Biochemist: A strand tryptophan stands out at this site, on a Bacillota protein containing a transcriptional coactivator p15 (PC4) C-terminal domain.

The target reads: MARKSSEPIQFTIEETIGVLSTTANGWQKELNLVSWNGAQPKFDIRSWSPDHTKMGKGITLTNDEMAALKETIQAAGL

The starting nanobody reads: QVQLVESGGGLVQAGGSLRLSCGASGTPFILDDMGWYRQASGKQRELVASITDDGDTNYADSVKGRFTISRDNAKNTVYLQMNSLKPEDTAVYYCKASVYVADEEYDYWGQGTQVTVSS

Here is the predicted structure of the unmutated complex.
């Protein structure tokens, strides 16, 4: 695992794919394509504030992981 | 740019108490791990206490029962309540925070706050 000390974390939401849920205070759990520090975009699932200025914890998925997730969901009948 | 700012240090007599605070600014993230390290003059920096974003804590043996770590995720702030202070607790106390994103760990340190415990 790469470890970075005192480096900024910048992000760009390159594509909004979908909203999975919305809480009473307006936070949305979203699936997006996100570029972190100018890297190639990856799929990202996390909660965001309504204005996207704050974010919760999330998970990043490569293209291969997203493809595997799709197959897994289909196999489970979901 | 993430910045960590410690406060609450000072001079206190043995047996006394201090409460350290560390606020994080310049980040849209809720920080994953937060903690306190200390470095006494001529010694290596050592972990004092750590806390995860869901509240799991870890303490150095030398401070268990005397120090309590807590956090306020809405403010991105971590606290260290230090009771029953001893001269051996004299050190510069540093706040540390970590964020895990896109399979990378980002670490941030504060500038430190001096705690001096006199006999």
């Amino acid at each position: 695992m790469a470890r970075k000390s005192s480096e900024p974390i910048q992000f760009t939401i390159e594509e909004t794919i979908g909203v999975l849920s919305t809480t009473a205070n307006g936070w949305q759990k979203e699936l997006n394509l996100v570029s972190w520090n100018g890297a190639q975009p990856k799929f990202d699932i996390r909660s965001w504030s309504p204005d996207h200025t704050k974010m919760g914890k999330g998970i990043t998925l490569t293209n291969d992981e997203m493809a595997a997730l799709k197959e897994t969901i289909q196999a489970a009948g979901l | 740019q993430v910045q960590l700012v410690e406060s609450g240090g000072g001079l206190v007599q043995a047996g006394g108490s201090l409460r350290l605070s560390c606020g994080a600014s310049g980040t849209p993230f809720i920080l994953d791990d937060m903690g306190w390290y200390r470095q006494a003059s001529g010694k290596q920096r050592e972990l004092v206490a750590s806390i995860t974003d869901d509240g799991d804590t870890n303490y150095a043996d030398s401070v268990k029962g005397r120090f309590t770590i807590s956090r306020d995720n809405a403010k991105n702030t971590v606290y260290l309540q230090m009771n029953s202070l001893k001269p051996e607790d004299t050190a510069v106390y540093y706040c540390k925070a970590s964020v895990y994103v896109a399979d990378e760990e980002y670490d941030y340190w504060g500038q430190g706050t001096q705690v001096t415990v006199s006999s």

Structural biologist: That is target W36, numbering each chain sequentially, as we also do for the nanobody. Every structure and binding outcome here comes from prediction rather than measurement.

Biochemist: The first mutant is Y100I+E105I, in the nanobody's CDR3. The start has no reliable pose, so the old contacts are unknown. Is binding preserved, improved or reduced?

Structural biologist: Improved, in the prediction, so this becomes the working design, the base for further mutations. Both isoleucines rest on target M1. I105 also touches target R3 and forms backbone hydrogen bonds with A2 and K4. Isoleucine favors extended backbones, which may help this pairing.

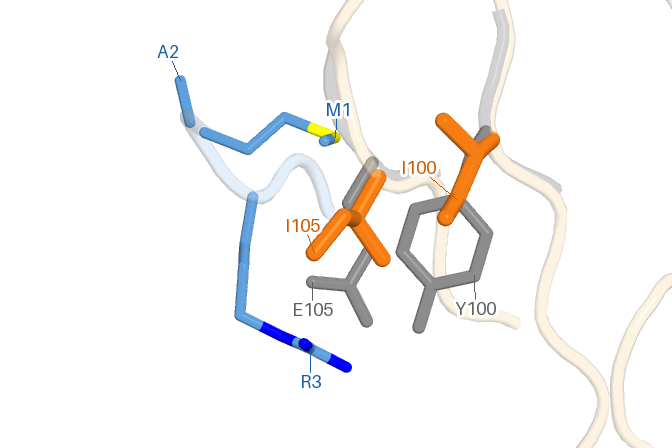
E105I and Y100I near target M1, A2 and R3, with old side chains gray, new ones orange and target residues blue. Each close-up shows one of several predicted models, with close polar atoms joined by dashes; some don't hold up in repeat predictions, and the text doesn't count them.

Biochemist: In CDR3, D103 grazes target M1, A2 and T60. D107 salt-bridges target R3 and pairs with the K4 and S6 backbone, while Y108 touches target S6 and hydrogen-bonds E7's backbone. Does D103E+D107V+Y108K reinforce the interaction?

Structural biologist: No, it likely undermines it severely, leaving no dependable pose. Removing an acid and adding lysine near the target's basic tail may be responsible.

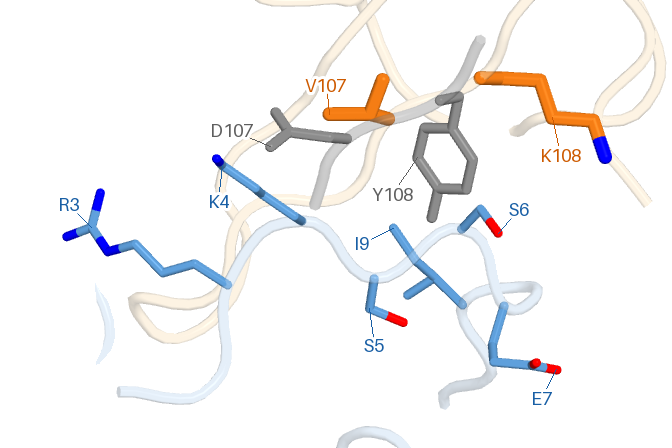
D107V and Y108K beside target R3, K4, S6 and E7.

Biochemist: I100 lies against target M1. Y106, also in CDR3, contacts target K4, E7 and I9 and hydrogen-bonds N37. Your call on I100V+Y106F?

Structural biologist: Indifferent; predicted binding is flat, and we keep neither. The packing survives without the N37 bond, suggesting the ring matters more than its hydroxyl.

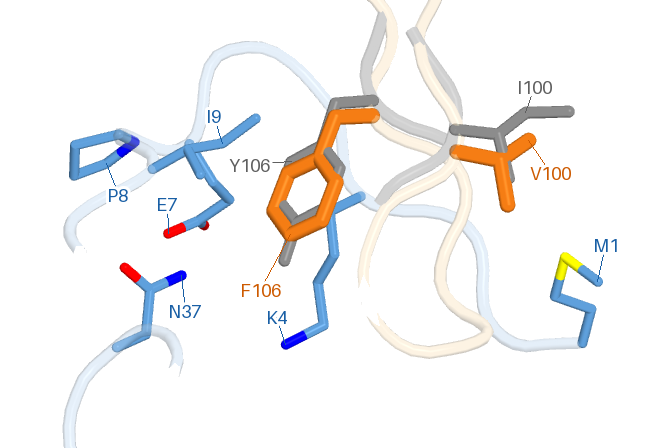
Y106F and I100V with target M1, K4, I9 and N37.

Biochemist: Does Y106D, replacing that same ring, hold the target more firmly?

Structural biologist: No, far less firmly in the model, with no settled pose. A short, charged side chain presumably cannot cover target I9 and the hydrocarbon stem of K4.

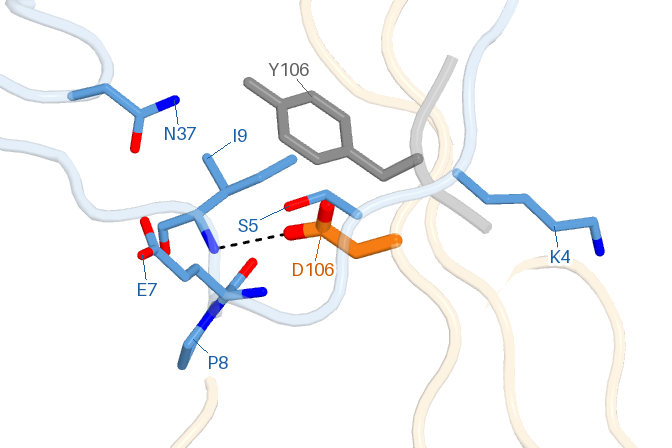
Y106D among target K4, E7, I9 and N37.

Biochemist: Is D103E alone, at that glancing contact with target M1, A2 and T60, a gain or a loss?

Structural biologist: A predicted wash, so D103 stays. Glutamate brushes the same residues, which points to the other two mutations in the earlier triple mutant.

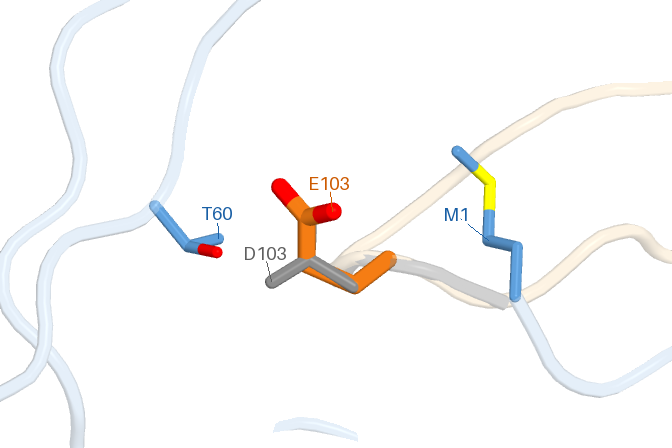
D103E near target M1 and T60.

Biochemist: D103H+Y106E changes both the glancing contact and the ring on target I9. How does binding respond?

Structural biologist: It is predicted to fall sharply, and the pose becomes uncertain. Y106E could suffice, given what aspartate does there, so histidine remains unjudged.

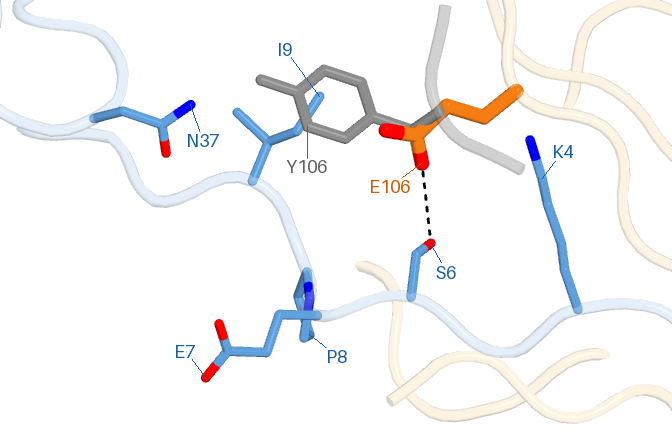
Y106E beside target K4, E7, I9 and N37.

Biochemist: CDR1's D32 salt-bridges target K57. In CDR3, V101 sits on target I9 and W36, and I105 lies along M1 to K4. Is D32E+V101L+I105M likely to strengthen things?

Structural biologist: No, likely to weaken them, and no convincing pose emerges. All three keep their general chemistry, so shape may matter, but I cannot single one out.

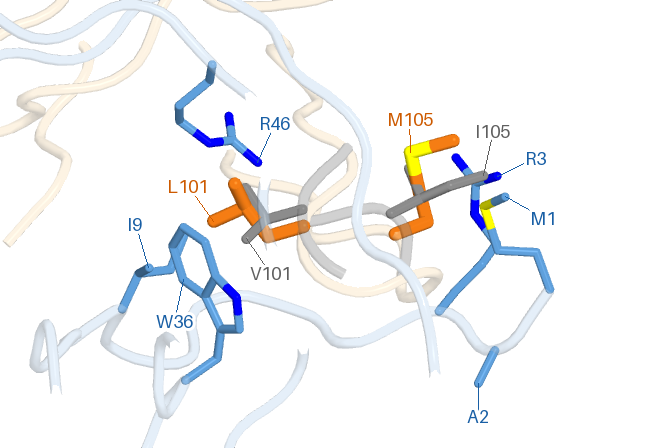
I105M and V101L with target M1, R3, I9 and W36.

Biochemist: CDR1's F29 nestles against target I9, W36 and M55, and D107 pairs with target R3. Keep or cut F29L+D107N?

Structural biologist: Cut; computed binding is much worse, without a trustworthy pose. Asparagine cannot form the salt bridge, a plausible cause, though the smaller leucine may contribute.

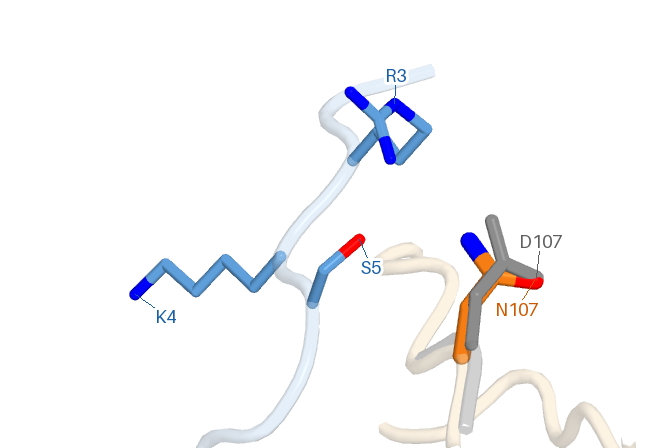
D107N near target R3, K4 and S5.

Biochemist: F29R+E104V replaces that same phenylalanine and a CDR3 salt bridge to target K4. Is the target held more firmly?

Structural biologist: Yes, by prediction, and this is the new working design. V104 packs against target A2 and K4. R29 lies along target M55, G56 and K57, despite nearby positive charge from R46 and K57. Nanobody P28 gains target I9, while a few contacts elsewhere lapse. Valine may suit the extended tail, but the contacts don't clearly explain the gain.

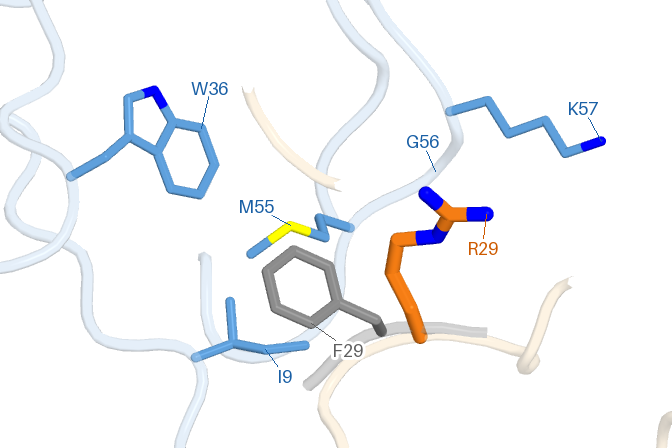
F29R among target I9, W36, M55 and K57.

Biochemist: D32 now only skims target K57, D103 remains peripheral, and Y108 meets target S6 and E7. Is D32E+D103Y+Y108N a gain or a loss?

Structural biologist: Seemingly a heavy loss, as the prediction finds no secure pose. Y108 has the most contact to lose, though bulk at 103 or the longer acid could also hurt.

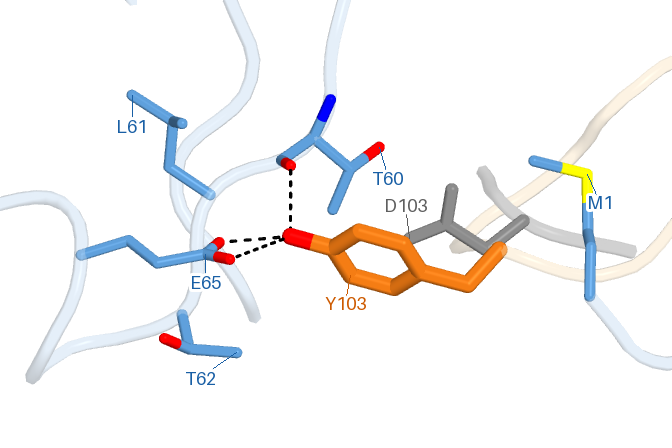
D103Y near target M1, T60 and T62.

Biochemist: R29 runs along target M55 to K57, and CDR3's V99 hardly reaches target I9. What does R29F+V99I do to binding?

Structural biologist: Reduces it, in the model. Phenylalanine returns to target I9, W36 and M55, while nanobody P28 loses I9 and I99 stays marginal. Even a restored salt bridge from nanobody D32 to target K57 doesn't compensate. That hints that arginine suits this loop better, though V99I clouds the comparison.

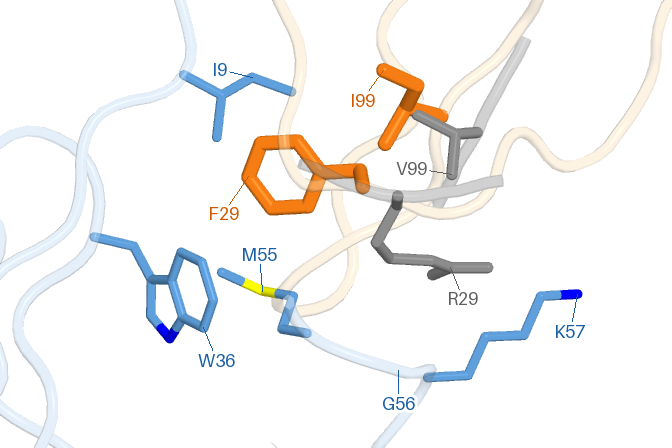
R29F and V99I with target I9, W36, M55 and K57.

Biochemist: R29I+D103T+D107Q alters the contact near target M55, the peripheral aspartate and the bridge to target R3. Any reinforcement?

Structural biologist: No, the interaction is likely badly undermined, with no credible pose. Again a neutral residue at 107 accompanies a collapse, though never as the sole mutation.

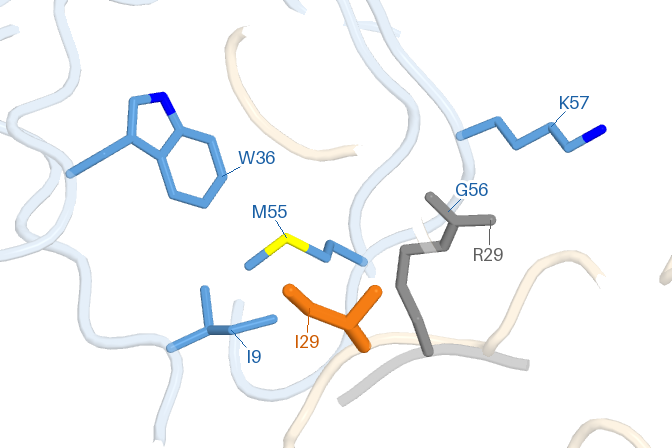
R29I beside target I9, W36, M55 and K57.

Biochemist: CDR1's P28 touches target I9, F11 and M55, with a backbone bond to M55. Your call on P28L?

Structural biologist: Keep; predicted binding improves, and it joins the working design. Leucine covers target I9 and M55, and nanobody T27 and R29 now both bond to M55's backbone. R29 shifts onto target W27, away from R46. Removing proline's constraint probably lets the loop settle better.

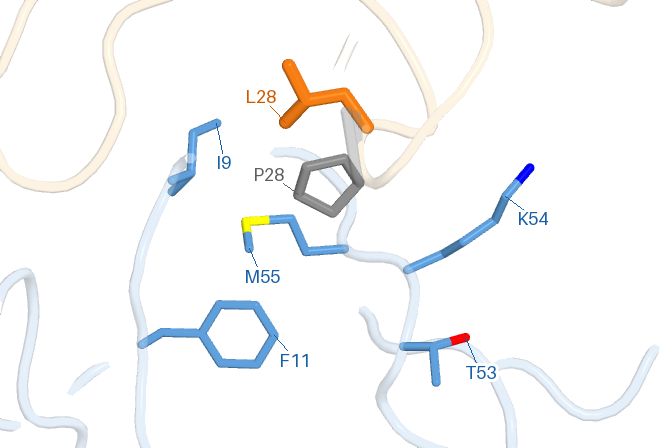
P28L with target I9, F11 and M55.

Biochemist: CDR1's I30 leans on target K57, and D107 bridges to target R3. Does I30E+D107E bind more firmly?

Structural biologist: No, about as firmly by computation, so neither is carried forward. E30 still touches target K57 and adds a bond to its backbone. E107 retains the salt bridge and backbone pairing, suggesting charge matters more than length.

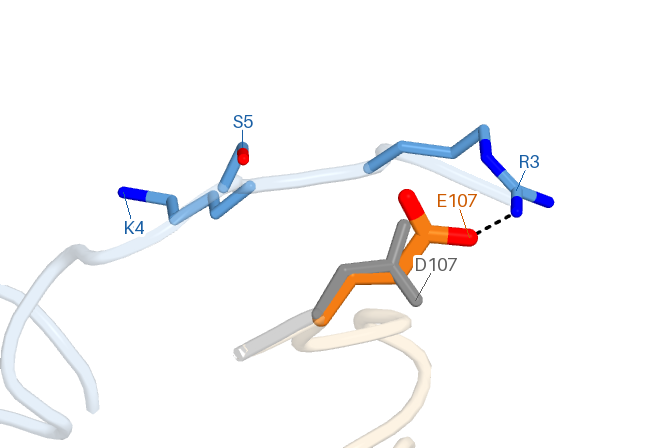
D107E near target R3, K4 and S5.

Biochemist: And D103E+D107E, with D103 now skirting target M1, A2 and K42, and D107 on R3: gain or loss?

Structural biologist: Seemingly neither in the prediction, so the working design stands. E103 stays at the fringe and E107 holds the bridge, so both positions appear to accommodate the longer acid.

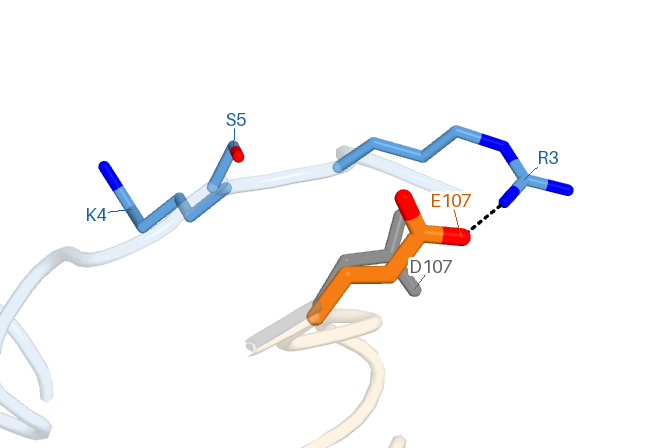
D107E alongside target R3, K4 and S5.

Biochemist: T27 in CDR1 bonds to target M55's backbone, L28 covers target I9 and M55, and I105 rests on target M1 and R3. How does T27E+L28M+I105Y affect binding?

Structural biologist: The prediction improves, and all three enter the working design. E27 keeps its backbone bond and reaches target I9, hydrogen-bonding its backbone too. M28 packs as leucine does. Y105 gives up target M1 but retains R3 and the backbone pairing. Nanobody G26 and D107 gain hydrogen bonds to target K54 and S5, respectively. The added bonds may explain it, but the credit is shared.

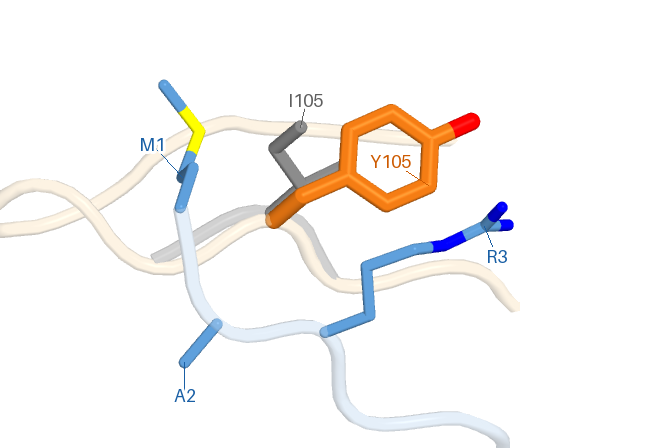
I105Y with target M1, A2 and R3.

Biochemist: CDR2's D53 salt-bridges target K57, V104 contacts target A2 and K4, and Y105 lies on target R3. Would D53Y+V104T+Y105M reinforce the interaction?

Structural biologist: No, it is expected to weaken greatly. Y53 finds no lasting contact, whereas T104 and M105 largely preserve theirs. I suspect the lost salt bridge, although nanobody D107 also loses its bond to target S5.

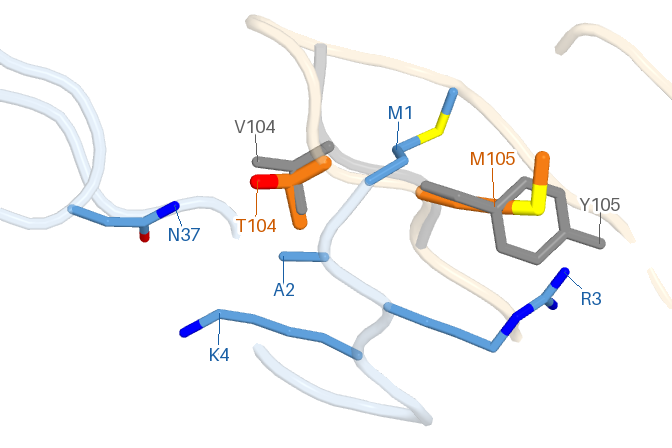
Y105M and V104T beside target A2, R3 and K4.

Biochemist: Which design comes out best overall?

Structural biologist: The one carrying T27E+P28M+F29R+Y100I+E104V+E105Y relative to the start. Its predicted binding is far better, and its modelled interface is confident.

Its sequence is: QVQLVESGGGLVQAGGSLRLSCGASGEMRILDDMGWYRQASGKQRELVASITDDGDTNYADSVKGRFTISRDNAKNTVYLQMNSLKPEDTAVYYCKASVIVADVYYDYWGQGTQVTVSS

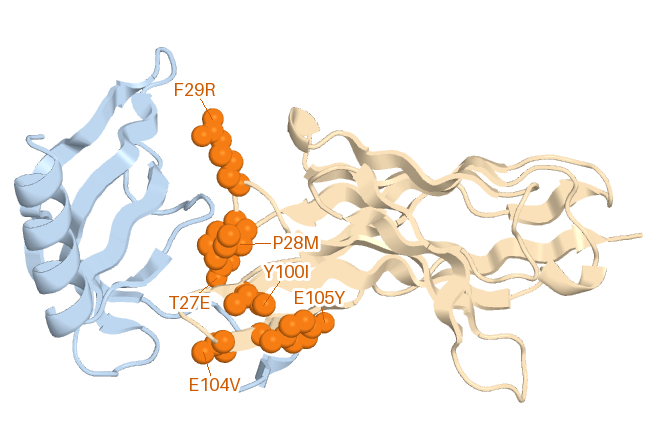
The final complex, with the target pale blue, the nanobody pale orange and side chains that differ from the start as orange spheres.

Biochemist: So what does this target want from a binder?

Structural biologist: The predictions favor a CDR3 that pairs its backbone with target A2, K4 and S6. Along it, they favor small hydrophobic residues at 100 and 104, isoleucine or tyrosine at 105, an aromatic ring at 106 and an acid at 107 facing target R3. V101 and A102 cover target W36, and Y108 meets target S6 and E7.

In CDR1, they favor leucine or methionine at 28 against target I9 and M55, flanked by glutamate at 27 and arginine at 29, both bonded to M55's backbone. Nanobody D32 and D53 supply acids for target K57.

The clearest things to avoid are an acid at 106 and proline at 28. Neutralizing 107 or 53, or replacing Y108, also looks risky, though that evidence comes only from combined mutations.